# Antibody Fv mutants against Agrococcus proteinase inhibitor I78

The starting design was an antibody Fv that sat across the N-terminal segment and neighbouring strands of proteinase inhibitor I78 from Agrococcus.

Target: MQIGSRWPVGGDAPASLPPVVREAIAAEERTLVDLGADTTGWGWTLTYLEGSPVVECDDGTRITLADDGVLVERD

Starting Fv: VH: QVQLVQSGAEVKKPGASVKVSCKASGYTSDNYFMHWVRQAPGQGLEWMGYIHDRLDYIKYAQNFQDRVTMTRDTSISTAYMELSRLRSDDTAVYYCAREDVVEPTEELKVYWGQGTTVTVSS VL: DIVMSQSPSSLSASVGDRVTITCKSSQSLFFSDFGINFPAWYQQKPGKSPKLLIYWASNRASGVPDRFSGSGSGTDFTLTISSLQPEDFATYYCQQYLLYWTFGQGTKLEIK

In silico complex, binder last:
Amino acid sequence: MQIGSRWPVGGDAPASLPPVVREAIAAEERTLVDLGADTTGWGWTLTYLEGSPVVECDDGTRITLADDGVLVERD
Amino acid sequence: QVQLVQSGAEVKKPGASVKVSCKASGYTSDNYFMHWVRQAPGQGLEWMGYIHDRLDYIKYAQNFQDRVTMTRDTSISTAYMELSRLRSDDTAVYYCAREDVVEPTEELKVYWGQGTTVTVSS
Amino acid sequence: DIVMSQSPSSLSASVGDRVTITCKSSQSLFFSDFGINFPAWYQQKPGKSPKLLIYWASNRASGVPDRFSGSGSGTDFTLTISSLQPEDFATYYCQQYLLYWTFGQGTKLEIK
Repeated sequence: MQIGSRWPVGGDAPASLPPVVREAIAAEERTLVDLGADTTGWGWTLTYLEGSPVVECDDGTRITLADDGVLVERD
Repeated sequence: QVQLVQSGAEVKKPGASVKVSCKASGYTSDNYFMHWVRQAPGQGLEWMGYIHDRLDYIKYAQNFQDRVTMTRDTSISTAYMELSRLRSDDTAVYYCAREDVVEPTEELKVYWGQGTTVTVSS
Repeated sequence: DIVMSQSPSSLSASVGDRVTITCKSSQSLFFSDFGINFPAWYQQKPGKSPKLLIYWASNRASGVPDRFSGSGSGTDFTLTISSLQPEDFATYYCQQYLLYWTFGQGTKLEIK
């Protein structure tokens, strides 16, 4: 599946994403604000992998679906 | 325009391995899948698997799962497919095909290499 | 695996004819999140790489003539060539790209 999207940190995430994924994106952005991070030029990248969304921030944070919510991984 | 150039033709014996390269040039995305597809003489297209350009997403077709390895070297814009324990029915043209990730409103972007002929004979 | 069953395997036609090639998938290619279907159609001439004709069931790729059209949804898809030209004699493949890739077995279109 070649569907994806890119948007800036602080911008609107795609409305098609599951609510738990959208909330995880918002939570990570709140963390970045609380830490005082300079996110100028940063973005989120959505890639669908076998029908499941994979959301990645330019800082290496990755958000995927899990059976009971989301999995957030940081490199 | 994206252009994919594959390594040259190979002649191998049964039991050997082959590694085909696919080098991209021109405009490059940072979010794409490199697929490998083969075509035996007079036959249809057979998907072998894909590798993502920078994430650790690799999928192999079931028929190749135990014999194929797909790798990449992003520093030289090159993807590789290695097929081991070759047999005569692996004789085929092997294609790389780049699939860029696009938004639902955009045109699908797929680019094909010229193909690499691999001949397996005793 | 999603199986793509393509029909017919070969077809003889004359320049100017209308031809229809069909493809059935073993499971739905509709992705409800975007409301789109994930079949594609390719043309391949001997000794050449495949060329994309149709994506998302009905969208023509850039540079593809208007005589090529795609239709269908769910599991049943059709490629139509409304008026065959000499350059259209080739092999045609349907493809699913919903999860990974699967190709139909191909339809060889020959001059009558």

All structures and binding outcomes here were computed, not measured. Binder residues are marked HC (heavy chain) or LC (light chain) and numbered sequentially along each chain.

In CDR-H3, HC Val102 paired its backbone with target Gln2 and Gly4. LC Phe31, Phe34, Phe38 and Trp56 together covered target Met1, Ile3 and Tyr48. CDR-H1 and CDR-H2 lay around target Leu49, and HC Lys59 formed a salt bridge with target Glu50. This design was the first parent, meaning the best design so far.

## HC Tyr57Arg, Glu99Lys and Glu103Arg

In terms of predicted binding, these mutations were a large step backward from the parent. HC Tyr57 had rested against target Leu49 and Val54, while HC Glu99 and Glu103 had contacted target Gln2 and Ser5, respectively. The mutant could not be placed reliably. Lost aromatic packing or the sharp rise in positive charge may have been responsible.

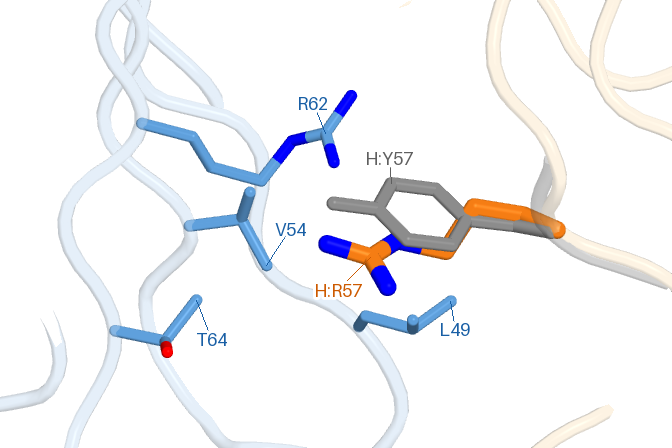
HC Tyr57Arg overlaid on the parent's pose near target Leu49 and Val54, with the old side chain gray, the new one orange and target residues blue. Only one of the repeated predictions is pictured each time, with dashes for its possible hydrogen bonds; the discussion ignores those that don't recur across predictions.

## LC Asp33Thr

With LC Asp33Thr, affinity was expected to fall sharply. The aspartate had only grazed target Tyr48, and the mutant had no dependable pose, so contacts did not explain the loss. The aspartate may have helped shape CDR-L1.

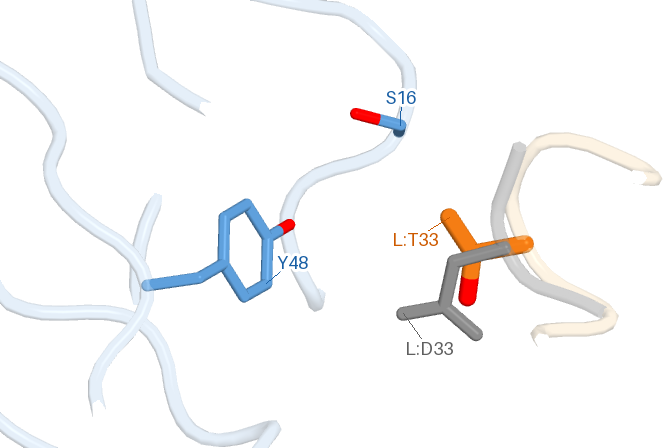
LC Asp33Thr overlaid on the parent's pose beside target Ser16 and Tyr48.

## LC Asp33Ser and Phe34Tyr

In this binder, the pair greatly reduced modelled binding. LC Phe34 had lain against target Ile3 and Tyr48, but the mutant's placement was uncertain. Since replacing LC Asp33 alone had already been costly, the tyrosine could not be blamed on this evidence.

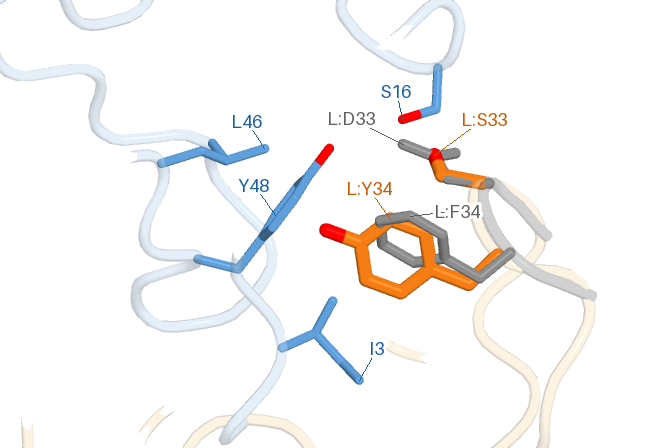
LC Asp33Ser and Phe34Tyr overlaid on the parent's pose near target Ile3, Ser16 and Tyr48.

## HC Arg54His, Lys59Asn and Val101Thr

Predicted binding improved with these mutations, and the mutant became the parent. HC His54 hydrogen-bonded to target Glu56, whereas arginine had made no lasting contact, and neighbouring HC Leu55 gained packing against target Thr47, Leu49 and Val54. HC Asn59 traded the salt bridge to target Glu50 for a hydrogen bond. HC Thr101 kept the valine's packing on target Gly4 but not on Gln2 or Ile3. A closer fit of CDR-H2 plausibly outweighed these losses.

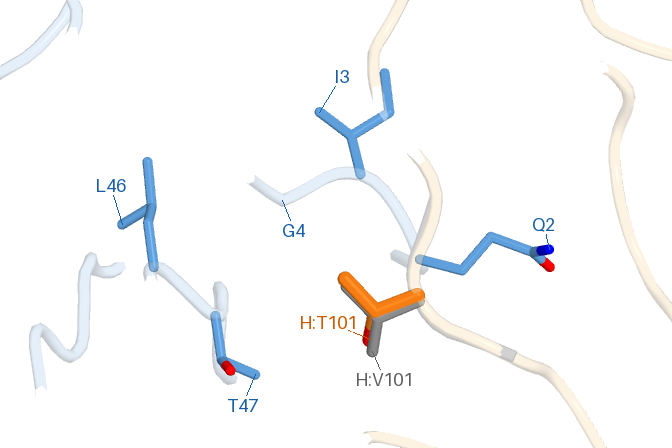
HC Val101Thr with target Gln2, Ile3 and Gly4.

## LC Phe34Tyr, Ile36Leu and Phe38Arg

For computed binding, this combination was a major setback. The two phenylalanines had covered target Met1, Ile3 and Tyr48, and LC Ile36 had brushed target Ile3. The mutant docked differently: LC Tyr34 hydrogen-bonded to target Asp34, LC Leu36 made no stable contact, and LC Arg38 lay near the like charge of target Arg30. Putting a charge on the hydrophobic patch probably disfavored the original pose.

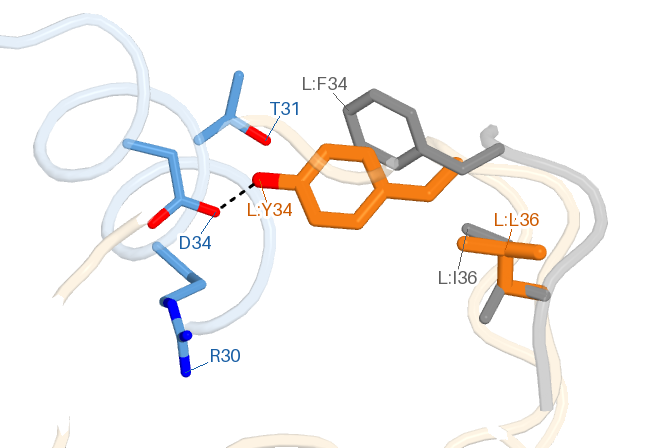
LC Phe34Tyr and Ile36Leu near target Arg30, Thr31 and Asp34, with the parent overlaid on the mutant's pose.

## HC Asn59Lys and LC Tyr97Asp

With these mutations, affinity was predicted to increase, and both were carried forward. HC Lys59 restored the salt bridge and packing with target Glu50. LC Asp97 kept the tyrosine's backbone hydrogen bond to target Met1, and LC Leu98 added another. Some contacts went, including the hydrogen bond from HC Tyr50 to target Glu50. Charge pairing was a likely contributor, although neither mutation was tested alone.

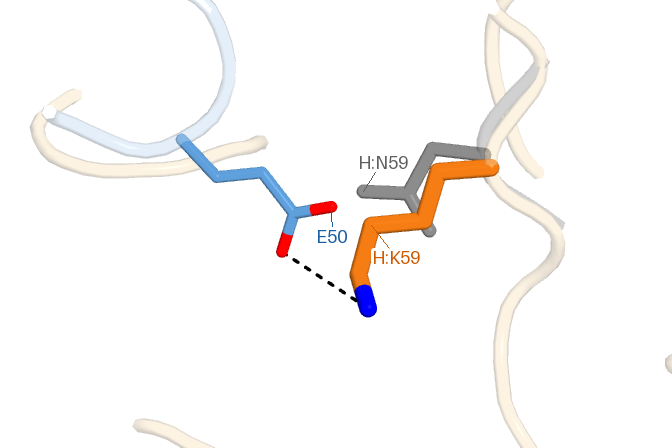
HC Asn59Lys beside target Glu50.

## HC Thr101Val and LC Leu99Asn

In this background, the pair reduced predicted binding and was not kept. HC Val101 packed more broadly but gave up the threonine's hydrogen bond to target Gln2. LC Asn99 stayed against target Glu50 and bonded to the backbone of target Gly51. Elsewhere, hydrogen bonds from HC Asn31 to target Thr47 and from HC His54 to target Glu56 disappeared, perhaps costing more than the new contacts returned.

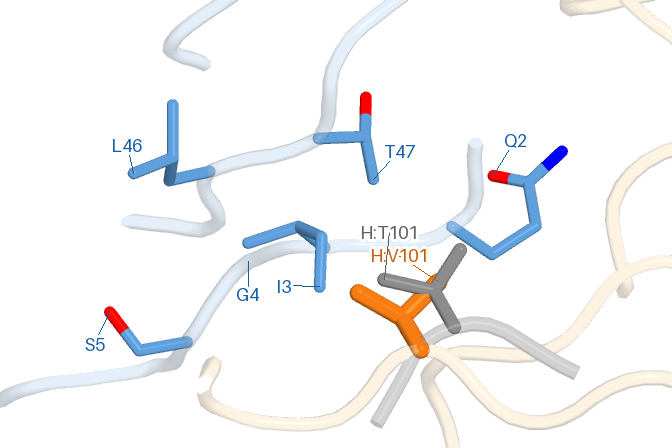
HC Thr101Val with target Gln2, Ile3, Gly4 and Thr47.

## HC Glu99Asn and LC Phe34Tyr

Modelled binding improved with this pair, which gave the next parent. LC Tyr34 retained the ring's packing against target Ile3 and Tyr48, and added hydrogen bonds to target Ser16 and Tyr48. Its hydroxyl seemed to suit the polar rim of this hydrophobic patch. HC Asn99 lay against target Gln2 as the glutamate had, but without the charge, and may have shared the credit.

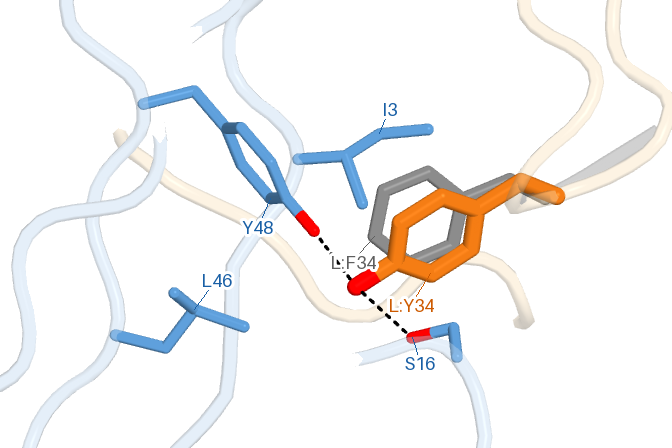
LC Phe34Tyr with target Ile3, Ser16 and Tyr48.

## HC Phe33Leu with LC Phe31Glu and Leu99His

In terms of predicted binding, this mutant fell far behind the parent. HC Leu33 still reached target Gln2 but lost target Thr47 and Leu49. LC Glu31 kept target Met1 but lost target Tyr48, and LC His99 only skimmed target Glu50, where leucine had packed. Thinner packing at all three sites probably added up.

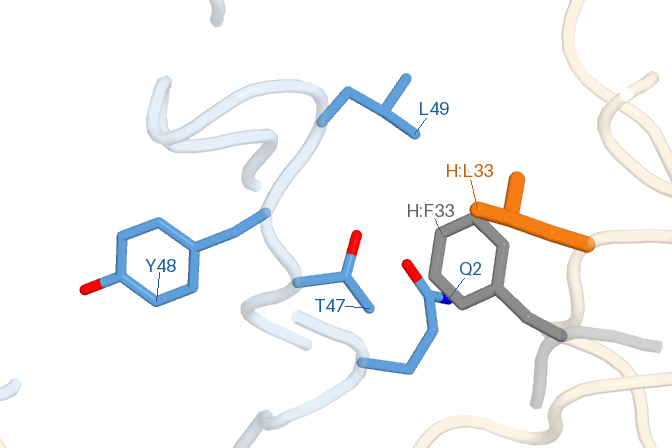
HC Phe33Leu with target Gln2, Thr47 and Leu49.

## HC Tyr57Met, Asp100Gln and Val102Asn

With these mutations, expected affinity dropped steeply. HC Met57 packed against target Thr47, Leu49 and Val54 but lacked the tyrosine's hydrogen bond to target Glu50. HC Gln100 remained peripheral, and HC Asn102 preserved the backbone pairing. HC Asn31 and His54 also lost their hydrogen bonds to the target, suggesting a poorer fit along its strands.

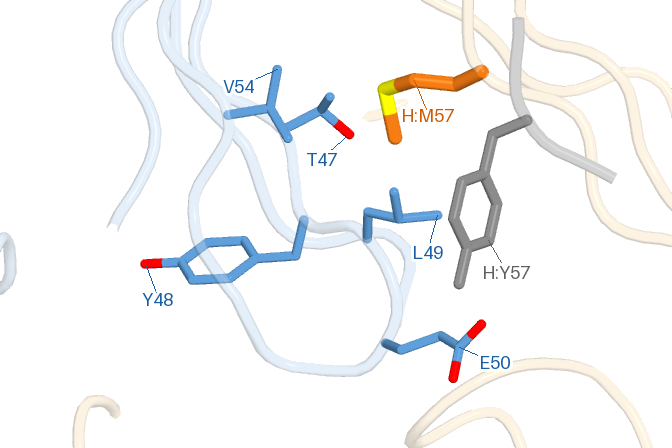
HC Tyr57Met with target Thr47, Leu49, Glu50 and Val54.

## LC Trp56Pro and Leu99Trp

In this Fv, the two mutations weakened computed binding. LC Trp99 extended the leucine's contact with target Glu50 to target Met1, Tyr48 and Gly51. However, LC Pro56 lost the packing on target Ile3, and LC Tyr34 lost its hold on target Ser16. The added bulk apparently did not compensate.

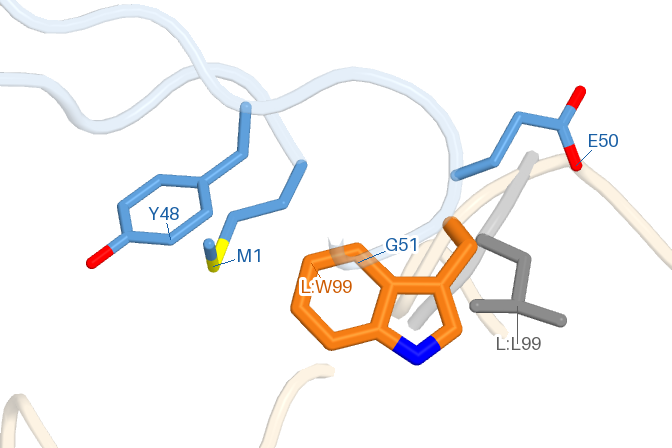
LC Leu99Trp with target Met1, Tyr48, Glu50 and Gly51.

## LC Asp97Thr

Predicted binding improved with LC Asp97Thr, and this mutant became the parent. The aspartate had made a backbone hydrogen bond to target Met1. Threonine instead packed against target Gln2 and hydrogen-bonded to it. HC Asn99 and LC Trp56 also gained hydrogen bonds to that glutamine, and HC Leu108 closed against it, while LC Leu98 lost its backbone bond to target Met1. A small, neutral, polar side chain seemed to let both chains gather around the glutamine.

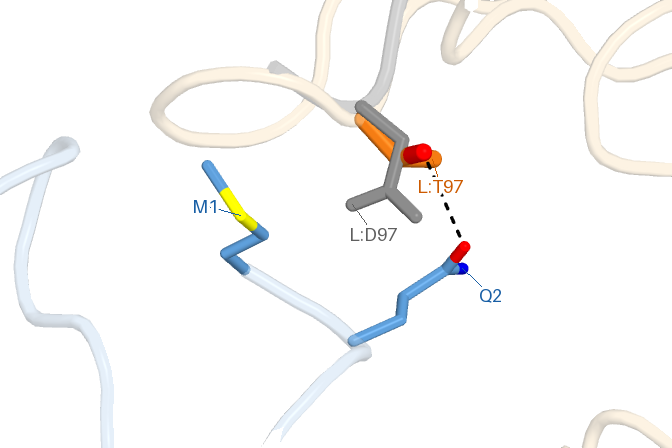
LC Asp97Thr with target Met1 and Gln2.

## LC Phe31Lys and Phe38Lys

For modelled binding, these lysines were a large step backward. The rings had covered target Met1, Ile3 and Tyr48. The mutant adopted another pose, with LC Lys31 bonding to the backbone of target Leu65, and LC Lys38 to target Ser52 and the backbone of target Glu50. Charged side chains were presumably poor partners for the original nonpolar surface.

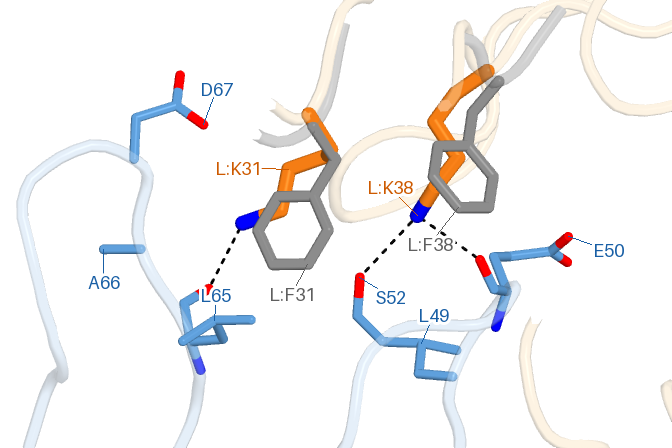
LC Phe31Lys and Phe38Lys near target Glu50, Ser52 and Leu65, with the parent overlaid on the mutant's pose.

## HC Leu55Asp

With HC Leu55Asp, affinity was predicted to decrease greatly. Leucine had nestled against target Thr47, Leu49, Val54 and Glu56, and no trustworthy pose emerged without it. Aspartate probably both removed hydrophobic packing and repelled target Glu56.

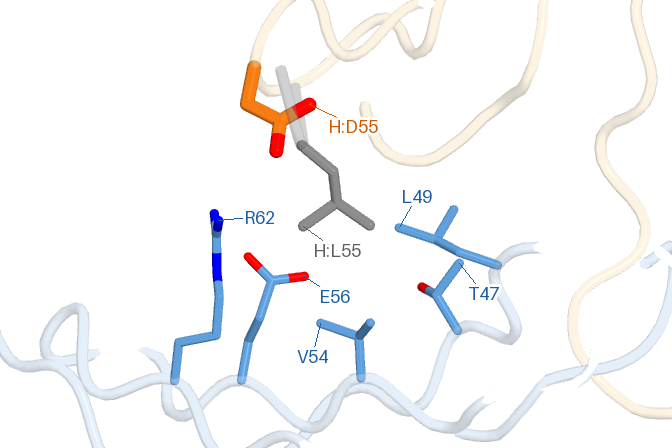
HC Leu55Asp overlaid on the parent's pose near target Thr47, Leu49, Val54 and Glu56.

## HC Asn99Asp with LC Tyr34Ile and Trp56Leu

In this binder, the combination severely reduced predicted binding. HC Asn99 and LC Trp56 had hydrogen-bonded to target Gln2, and LC Tyr34 to target Ser16 and Tyr48. The mutant's position was unresolved. Isoleucine and leucine side chains cannot form such bonds, which may have contributed, as may the added negative charge.

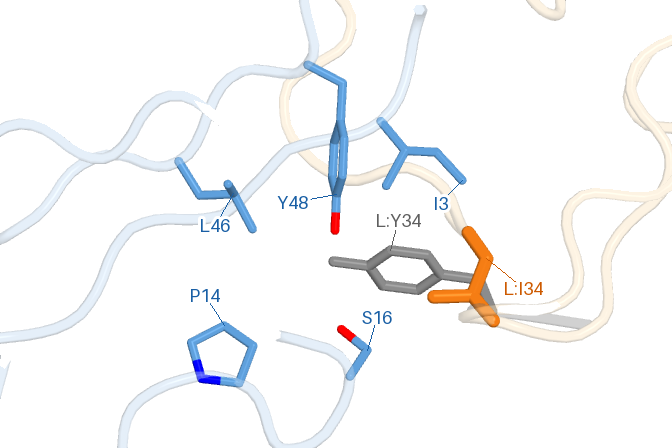
LC Tyr34Ile overlaid on the parent's pose near target Ile3, Ser16 and Tyr48.

## HC Arg54His, Glu99Asn and Val101Thr with LC Phe34Tyr and Tyr97Thr

The best design carried these five net mutations and was predicted to bind far better than the start, with a confidently modelled interface.

Final Fv: VH: QVQLVQSGAEVKKPGASVKVSCKASGYTSDNYFMHWVRQAPGQGLEWMGYIHDHLDYIKYAQNFQDRVTMTRDTSISTAYMELSRLRSDDTAVYYCARNDTVEPTEELKVYWGQGTTVTVSS VL: DIVMSQSPSSLSASVGDRVTITCKSSQSLFFSDYGINFPAWYQQKPGKSPKLLIYWASNRASGVPDRFSGSGSGTDFTLTISSLQPEDFATYYCQQTLLYWTFGQGTKLEIK

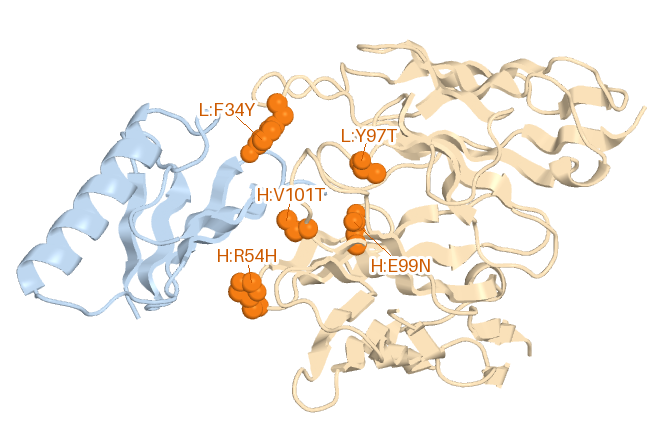
The final complex, with the target pale blue, the binder pale orange and side chains that differ from the start as orange spheres.

The predictions favored aromatic rings at LC 31, 34, 38 and 56 over target Met1, Ile3 and Tyr48, with tyrosine at LC 34 also reaching target Ser16. They favored neutral hydrogen-bonding partners for target Gln2, namely LC Thr97 and HC Asn99, alongside the backbone pairing at HC 102. Along the target's strands, the preferred design packed with HC Phe33, Leu55 and Tyr57, and met target Glu56 and Glu50 with HC His54 and Lys59.

The clearest changes to avoid were HC Leu55Asp and LC Asp33Thr, the latter despite the aspartate's minimal contact. Less directly, the combined mutants argued against charges in place of the aromatic rings, and against extra packing gained at the expense of existing hydrogen bonds.